Mutating an antibody against bis(5'-nucleosyl)-tetraphosphatase

A tryptophan on a strand of asymmetrical bis(5'-nucleosyl)-tetraphosphatase offers this antibody Fv both a broad ring and a hydrogen-bond donor. All structures and outcomes here are inferred from computational predictions, not measured.

Target: MKTVHEYSAGSIIYRINKNEIEFLLVQSMLNRTWGFPKGHLEAGENNVQAAKREVYEEVGLRPNYDFNFKESLTYKITRDRLKTVTLFLSEFIPTQKIKLQKSEIGASKWVNLEEASKCLHYEELNEAQDYIKNEISR

Starting antibody: VH: QVQLQQWGAGLLKPSETLSLTCGVYGESFRNAFLSWVRQPPGKRLEWIGEIDPLETTYYHPSLKSRVTISLDMSKNQFSLNLTSVTAADTAVYFCARINTDFRYKDHPWGQGTLVTVSS VL: DIQMTQSPSFVSASVGDRVTITCRASQGVYDYLAWYQQKPGKAPKLVIYAVDNLGSGVPSRFSGSGSGTEFTLTISSLQPEDFATYYCQHSLNSVSFGQGTKLEIK

Here is the predicted structure of the unmutated complex.
């Protein structure tokens, strides 16, 4: 029996709305959980390529990426399967429109940090918020 | 360590509304569904529906017209209302947190409430 | 709607026996498969989540396996406290449970 290691990449997408940082959450069509747009790496892709492709496929966006922010989380799915998710940071461009990939994404919602923390267990959100604040104040 | 405790009236007449409440204690719930499940005497467990922290609800199609699940985040409580009950709704009702995030190994359940609908 | 069918419906076994319970889904459920133990008058208790991961505080004599539409729960050496009814459960798109397998000690 051999361990399988899966890799996914995606992005935390944010906007500044009325002086508040908001994050775009998407709901999985499969298991109804909320998270960030992400998906499996395809053959020959690195994390950056996969993140850009998956974000475009799932929410129809080409946001302004900041690849200096990167967070990865590794966890066990089953005894024989590990998964690593790598998330980058990107800013929503207001002239773009969200277009959900209905086969994978059932809904999307803009939430502030408090709302996101109620349904996600990602320390990465606090780090993303702090990073964004520091970038704005430069 | 999440713990669930539930309460509500256990004896109803036909056509009344079943109303149960479940309190969630311990860690704040995250990326998990708060569910109601029932078990008629001697029968299998039946999922009724669920609600998440963003108040999105999902109901079993056979019950959708009679079921409302509500969330009160300020009290860390969620509730079940089932209208127009009949004897077929007699069951032990459980609240539960069903976790679909593979990082969580706890699926806590409430203690159960026997609801009897008189004939 | 995904139907979950368990076999056998009933097992009579002795302490120390190896017991295997099978669950079949009417369509693939990926890794969204769990097993619960329920004793009379009690709430179900998680045994296995995500096909083969032990729930919190669950003894290592319990194990899960399977993929696709076929899954098993195994107790390698049955103990007196293991007699109960066991349910498989999927959580893909919705939630449903198998009909249960009652395990009795001879």
């Amino acid at each position: 029996m051999k361990t399988v290691h899966e890799y996914s990449a995606g992005s935390i997408i944010y906007r500044i709305n009325k002086n508040e940082i908001e994050f775009l959450l998407v709901q999985s069509m499969l298991n109804r959980t909320w998270g960030f747009p992400k998906g499996h790496l395809e053959a020959g892709e690195n994390n950056v390529q996969a993140a850009k492709r998956e974000v475009y496929e799932e929410v129809g966006l080409r946001p302004n990426y900041d690849f200096n922010f990167k967070e990865s989380l590794t966890y066990k799915i089953t005894r024989d399967r590990l998964k690593t998710v790598t998330l980058f940071l990107s800013e929503f461009i207001p002239t773009q429109k969200i277009k959900l990939q209905k086969s994978e994404i059932g809904a999307s919602k803009w939430v502030n940090l408090e709302e996101a923390s109620k349904c996600l267990h990602y320390e990465e959100l606090n780090e993303a918020q702090d990073y964004i604040k520091n970038e704005i104040s430069r | 360590q999440v713990q669930l405790q539930q309460w509500g009236a256990g004896l109803l007449k036909p056509s009344e509304t079943l109303s149960l409440t479940c309190g969630v204690y311990g860690e704040s719930f995250r990326n998990a569904f708060l569910s109601w499940v029932r078990q008629p005497p001697g029968k299998r467990l039946e999922w009724i529906g669920e609600i998440d922290p963003l108040e999105t609800t999902y109901y079993h199609p056979s019950l959708k017209s009679r079921v409302t699940i509500s969330l009160d985040m300020s009290k860390n409580q969620f509730s079940l209302n089932l209208t127009s009950v009949t004897a077929a709704d007699t069951a032990v009702y459980f609240c539960a947190r069903i976790n679909t995030d593979f990082r969580y190994k706890d699926h806590p359940w409430g203690q159960g409430t026997l609801v009897t609908v008189s004939s | 709607d995904i139907q979950m069918t368990q076999s056998p419906s009933f097992v009579s076994a002795s302490v120390g026996d190896r017991v295997t319970i099978t669950c079949r889904a009417s369509q693939g459920v990926y890794d969204y498969l769990a097993w619960y133990q329920q004793k009379p008058g009690k709430a179900p208790k998680l045994v296995i989540y995500a096909v083969d991961n032990l729930g919190s505080g669950v003894p290592s004599r319990f194990s899960g396996s399977g993929s696709g539409t076929e899954f098993t729960l195994t107790i390698s050496s049955l103990q007196p406290e293991d007699f109960a009814t066991y349910y498989c459960q999927h959580s893909l798109n919705s939630v449903s449970f198998g009909q249960g397998t009652k395990l009795e000690i001879k």

Numbering is sequential along each chain. Mutations are always in the antibody, and the residues it touches belong to the target.

1. Problem: Heavy-chain Phe33 touches Arg32 and Thr33, Pro53 touches Lys118 and Cys119, and Phe102 touches Ile77. What do F33T, P53E and F102T do? Solution: Predicted affinity decreases from the start. Positions 53 and 102 keep their partners but position 33 loses both, suggesting that its ring matters.

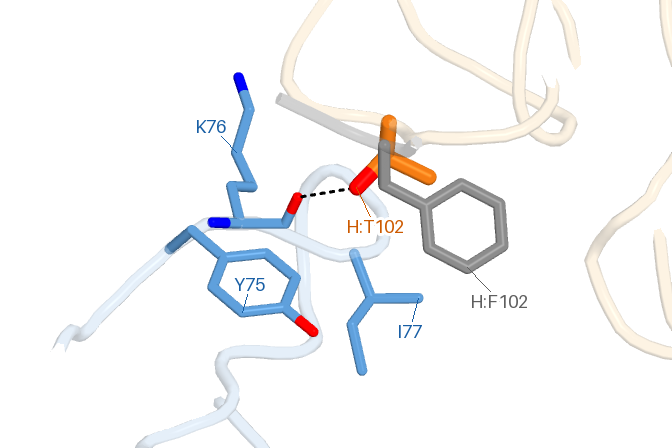
Heavy-chain F102T near target Ile77, with the old side chain gray, the new orange and target residues blue. These views use one predicted model apiece and draw its polar contacts as dashes; some don't hold up in repeat predictions, and the text doesn't count them.

2. Problem: Heavy-chain Arg103 lies against Leu73 and Tyr75, while light-chain Asn93 hydrogen-bonds to Leu30 and Arg32. What follows R103G and N93G? Solution: The modelled interaction gets weaker. Light-chain Gly93 keeps both bonds, which use its backbone, so lost heavy-chain packing is the likelier cause.

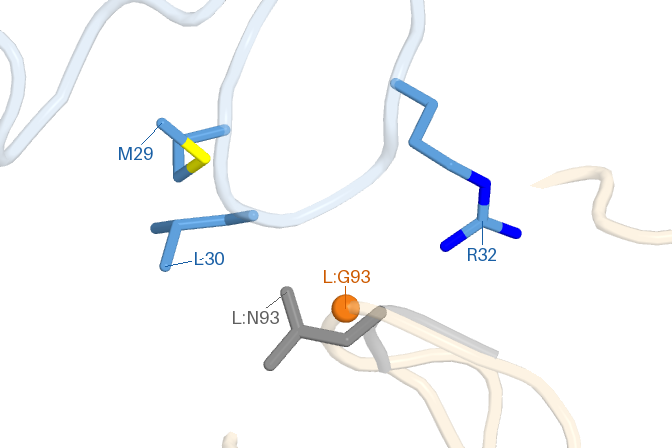
Light-chain N93G near target Leu30 and Arg32.

3. Problem: Heavy-chain Asp52 hydrogen-bonds to Trp34, and Leu54 covers Trp34 and Cys119. Light-chain Asp31 meets Ile77, Thr78 and Arg81. How do D52L, L54G and D31T fare? Solution: Predicted affinity falls sharply. No reliable pose emerges, plausibly because a hydrogen bond, hydrophobic packing and a salt bridge go together.

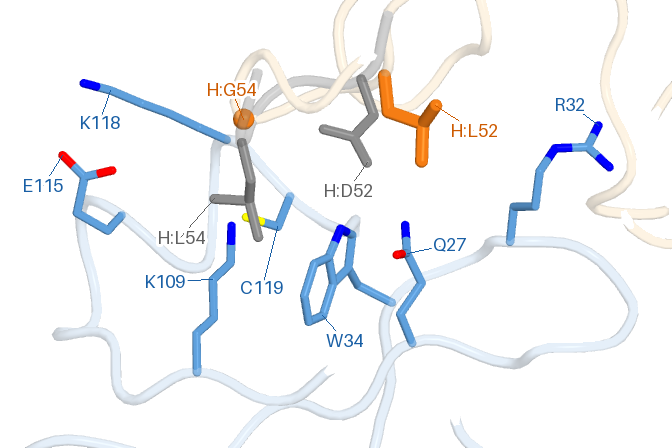
Heavy-chain L54G and D52L near target Trp34 and Cys119.

4. Problem: Heavy-chain Ala32 has no lasting contact, heavy-chain Phe102 touches Ile77, and light-chain Leu92 touches Leu30. What about A32Y, F102H and L92V? Solution: The variant outperforms the start in silico and becomes the current lead. Both contacts persist, while heavy-chain Asn31 gains His121 and light-chain Tyr30 gains Leu30, perhaps reflecting better-seated loops.

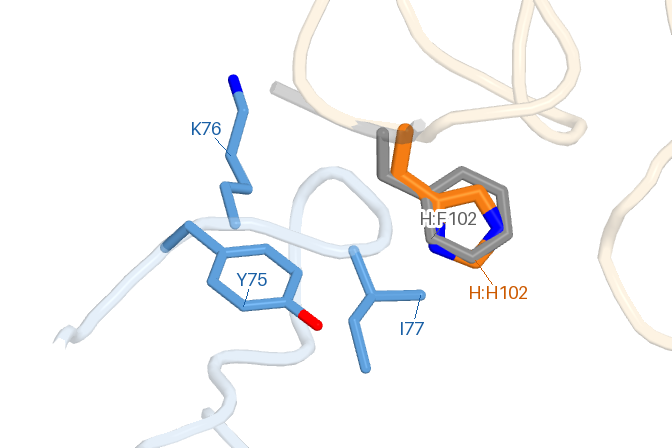
Heavy-chain F102H near target Tyr75 and Ile77.

5. Problem: Heavy-chain Arg30 bonds to the Ser117 backbone, and Leu54 contacts Trp34, Val111 and Cys119. Light-chain Ser94 grazes Arg32. What do R30S, L54P and S94V do? Solution: The modelled interaction gets much weaker, leaving placement uncertain. Proline may distort CDR-H2 and its hydrophobic contact.

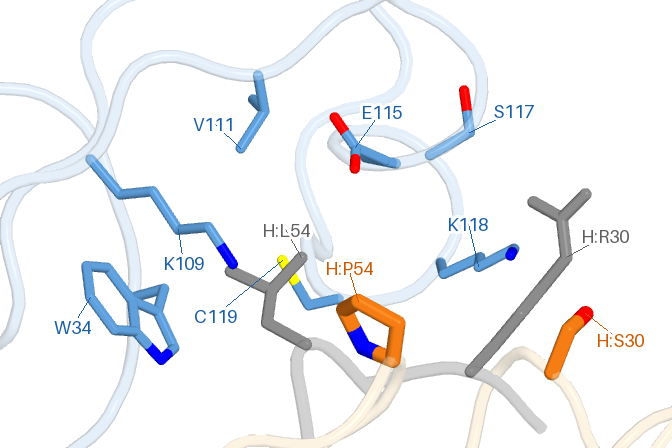
Heavy-chain R30S and L54P, overlaid on the earlier pose, near target Trp34 and Ser117.

6. Problem: Heavy-chain Thr100 skims Asn31, Arg32 and Thr33, and Asp101 skims His121. Light-chain Tyr32 touches Leu30 and hydrogen-bonds to Asn31. What follows T100V, D101R and Y32H? Solution: Predicted affinity decreases steeply. Heavy-chain Arg101 reaches Thr33 and the Trp34 backbone, but Val100 makes no stable contact. Light-chain His32 loses Asn31, possibly because histidine is too short.

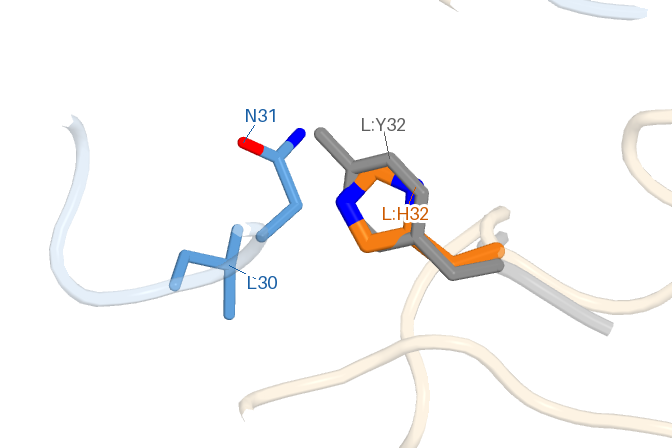
Light-chain Y32H near target Leu30 and Asn31.

7. Problem: Heavy-chain Arg30 bonds to Ser117, and Pro53 meets Lys118 and Cys119. Light-chain Ser91 brushes Leu30 through Arg32. How do R30Y, P53Y and S91R fare? Solution: They underperform in silico. Both tyrosines reach only Lys118, and the salt bridge to target Arg81 disappears. Light-chain Arg91 sits near target Arg32, probably adding repulsion.

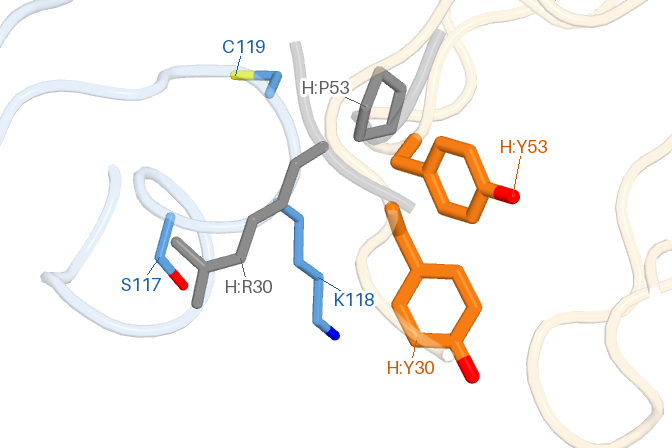
Heavy-chain R30Y and P53Y near target Ser117, Lys118 and Cys119.

8. Problem: Heavy-chain Leu54 covers the Trp34 patch, and Arg103 contacts Tyr75 and His121. Light-chain Ser94 grazes Arg32. What about L54D, R103K and S94T? Solution: This variant is predicted to bind far more weakly and has no dependable pose. Burying aspartate's charge against a hydrophobic surface is a likely cost.

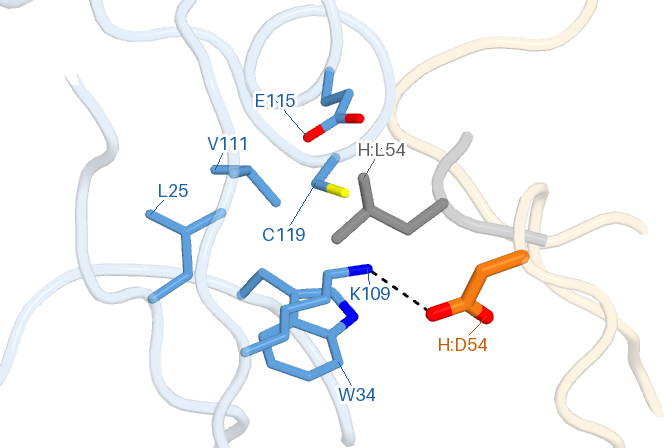
Heavy-chain L54D near target Trp34, Val111 and Cys119.

9. Problem: Heavy-chain Asn31 contacts Lys118 through His121, and Pro53 contacts Lys118 and Cys119. Light-chain Asp31 meets Ile77 and Arg81. What do N31S, P53I and D31N do? Solution: Predicted affinity decreases. Heavy-chain Ile53 keeps its partners, but Ser31 loses His121 and a hydrogen bond to Leu120. Neutral light-chain Asn31 forfeits the Arg81 salt bridge. Any of these losses could contribute.

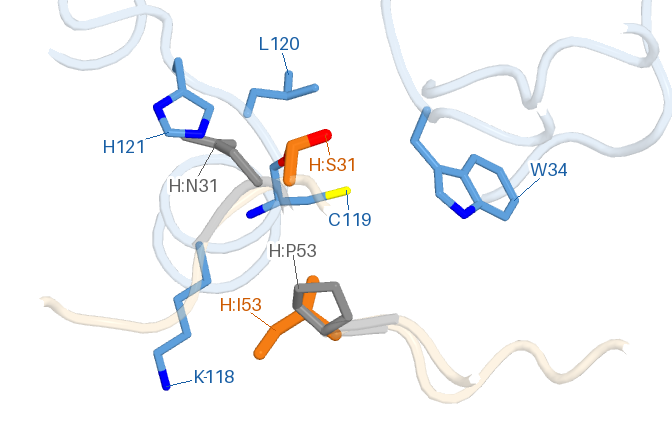
Heavy-chain N31S and P53I near target Lys118 through His121.

10. Problem: Heavy-chain Arg30 bonds to Ser117, Leu54 covers the Trp34 patch, and Thr56 brushes Gln27 and Trp34. What follows R30L, L54R and T56V? Solution: The modelled interaction weakens greatly, and the pose is unresolved. A long, charged arginine probably suits this hydrophobic patch poorly.

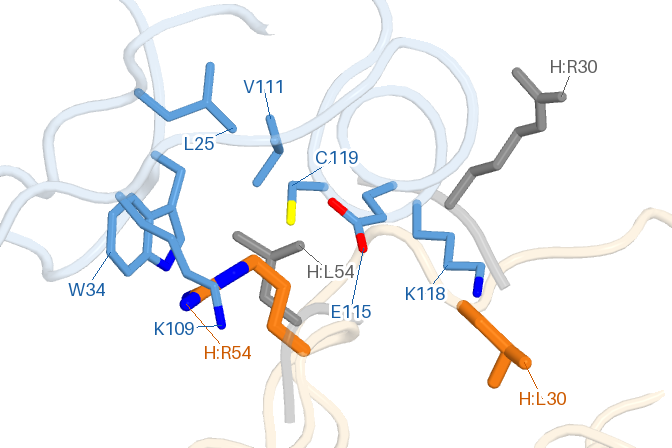
Heavy-chain L54R and R30L near target Trp34, Lys118 and Cys119.

11. Problem: Heavy-chain Leu54 rests on the Trp34 patch, and Arg103 on Tyr75 and His121. Light-chain Ser91 skims Leu30 through Arg32. How do L54T, R103K and S91V fare? Solution: They underperform the current lead in silico. Heavy-chain Thr54 keeps Cys119 and hydrogen-bonds to Lys109 but leaves Trp34 and Val111, while Lys103 only grazes His121. The new bond apparently cannot repay the lost packing.

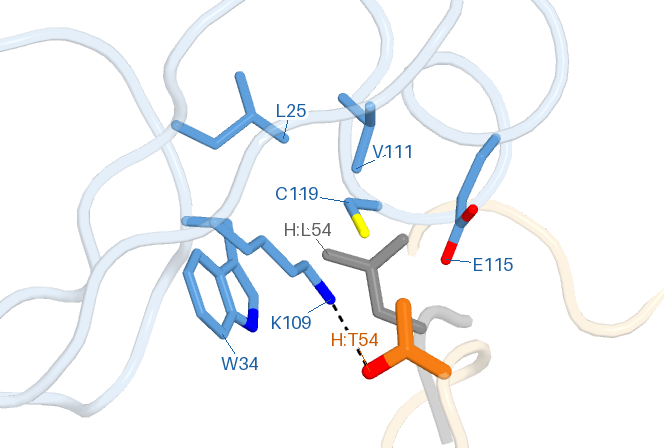
Heavy-chain L54T near target Trp34, Lys109 and Cys119.

12. Problem: Heavy-chain Asp52 bonds to Trp34, and Thr100 brushes Asn31 through Thr33. Light-chain Asp31 meets Ile77 and Arg81. What about D52E, T100F and D31K? Solution: Predicted affinity drops sharply, with no trustworthy pose. Added bulk may crowd the site, and lysine may repel target Arg81.

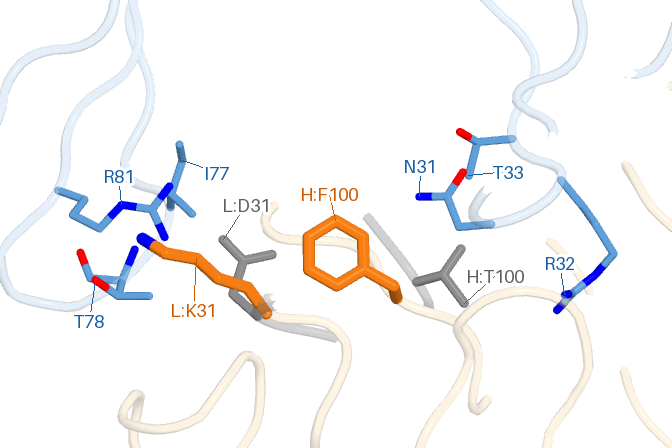
Heavy-chain T100F and light-chain D31K, overlaid on the earlier pose, near target Arg32 and Arg81.

13. Problem: Heavy-chain Tyr58 leans on Arg32, Thr100 skims Asn31 through Thr33, and Arg103 contacts Tyr75 and His121. What do Y58R, T100V and R103M do? Solution: Predicted affinity is essentially unchanged, and the current lead stays. Heavy-chain Val100 settles against Asn31 and Thr33, and Met103 retains His121. The added packing may offset repulsion between heavy-chain Arg58 and target Arg32.

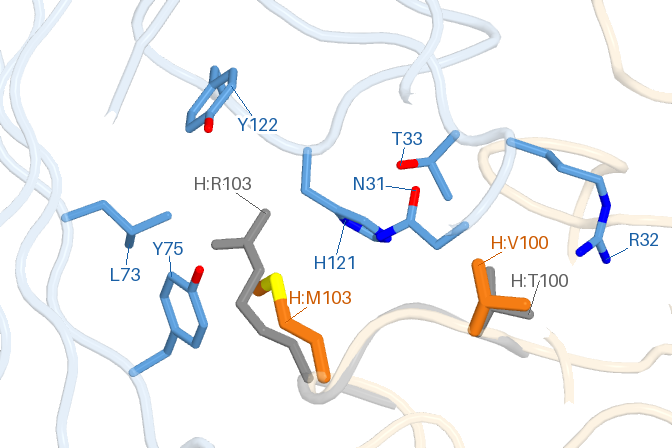
Heavy-chain R103M and T100V near target Asn31, Thr33 and His121.

14. Problem: Heavy-chain Arg103 contacts Tyr75 and His121. Light-chain Ala50 grazes Ile77 and Thr78, and Asn93 bonds to Leu30 and Arg32. What follows R103Y, A50W and N93R? Solution: The modelled interaction gets stronger, making this the current lead. Heavy-chain Tyr103 rests on His121, light-chain Trp50 reaches Ile77, and light-chain Arg93 preserves the backbone bonds. Extra aromatic surface plausibly helps.

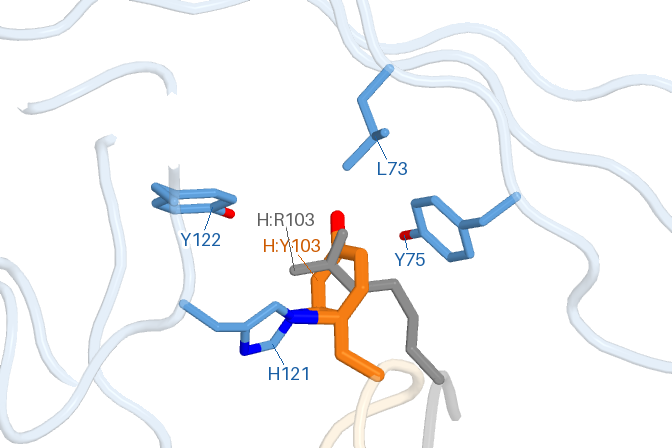
Heavy-chain R103Y near target Leu73, Tyr75 and His121.

15. Problem: Heavy-chain Asp52 bonds to Trp34, and Tyr58 leans on Arg32, which light-chain Ser94 grazes. How do D52N, Y58R and S94R fare? Solution: They underperform badly in silico. Heavy-chain Asn52 loses the hydrogen bond, and both new arginines lie near target Arg32. Since Y58R is tolerated in step 13, the lost bond or accumulated positive charge seems responsible.

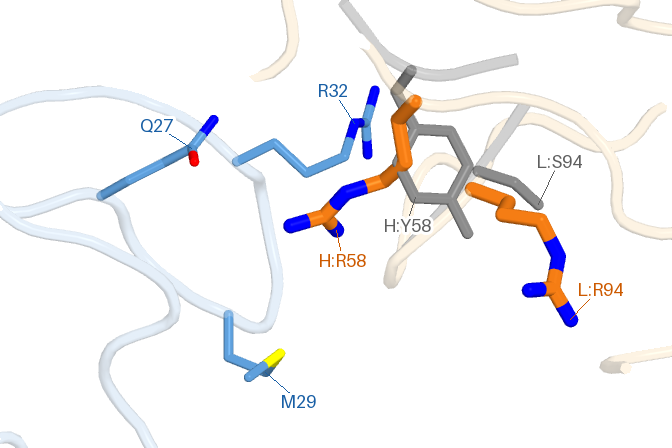
Heavy-chain Y58R and light-chain S94R near target Arg32.

16. Problem: Heavy-chain Tyr58 rests against Arg32, and light-chain Val51 brushes Thr78. What about Y58K and V51I? Solution: The variant is predicted to bind more tightly and becomes the current lead. The larger light-chain Ile51 packs against Thr78, which may help. Heavy-chain Lys58 hardly reaches Arg32, so its contacts explain no gain.

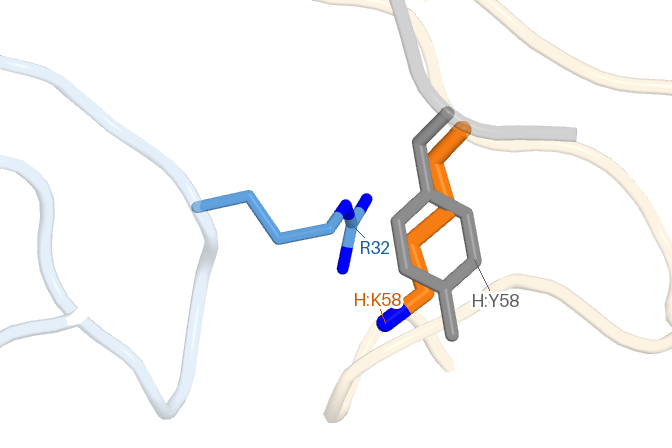
Heavy-chain Y58K near target Arg32.

17. Problem: Heavy-chain Asn31 now skims Lys118. Light-chain Tyr30 touches Leu30, and Asn53 bonds to the Ile77 backbone. What do N31F, Y30W and N53P do? Solution: Predicted affinity decreases. The new aromatics keep the same partners. Light-chain Pro53 touches Thr78 but cannot donate a hydrogen bond, and nearby contacts with Tyr75, Ile77 and Thr78 vanish, suggesting a disturbed CDR-L2.

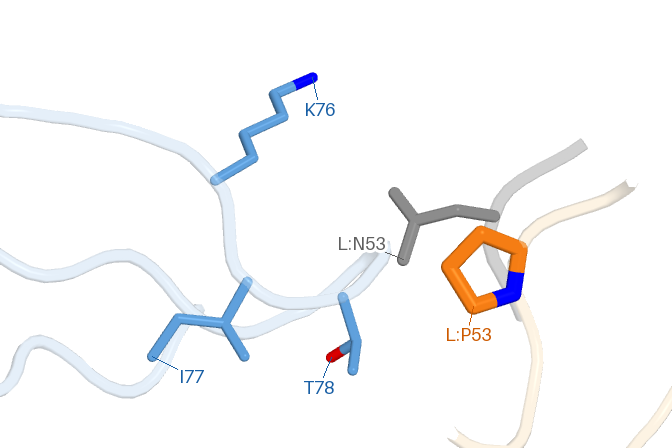
Light-chain N53P near target Ile77 and Thr78.

The best design comes from step 16 and far outperforms the start in silico, with a confidently modelled interface. It carries heavy-chain A32Y, Y58K, F102H and R103Y, plus light-chain A50W, V51I, L92V and N93R.

Final antibody: VH: QVQLQQWGAGLLKPSETLSLTCGVYGESFRNYFLSWVRQPPGKRLEWIGEIDPLETTKYHPSLKSRVTISLDMSKNQFSLNLTSVTAADTAVYFCARINTDHYYKDHPWGQGTLVTVSS VL: DIQMTQSPSFVSASVGDRVTITCRASQGVYDYLAWYQQKPGKAPKLVIYWIDNLGSGVPSRFSGSGSGTEFTLTISSLQPEDFATYYCQHSVRSVSFGQGTKLEIK

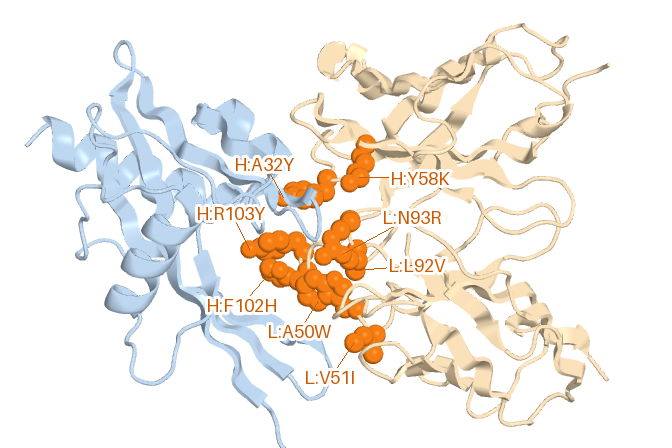
The final complex, with the target pale blue, the antibody pale orange and mutated side chains as orange spheres.

Because mutations come in groups, individual preferences remain inferences. On the heavy chain, the predictions favor Asp52 hydrogen-bonding to Trp34, hydrophobic Leu54 covering Trp34 and Cys119, and compact Pro53 against Lys118. They also favor aromatic Phe33 and acidic Glu50 facing target Arg32, with rings at 102 and 103 meeting Tyr75, Leu73 and His121.

On the light chain, they favor acidic Asp31 opposite Arg81, Tyr32 bonding to Asn31, large hydrophobic residues at 50 and 51 along the Tyr75 to Thr78 strand, and Asn53 bonding to its backbone. Position 93 bonds through its own backbone and appears more permissive.

The changes to avoid are small, polar or charged replacements for heavy-chain Leu54, loss of heavy-chain Asp52 or light-chain Asp31, new prolines in the second CDRs, and a buildup of arginines around target Arg32.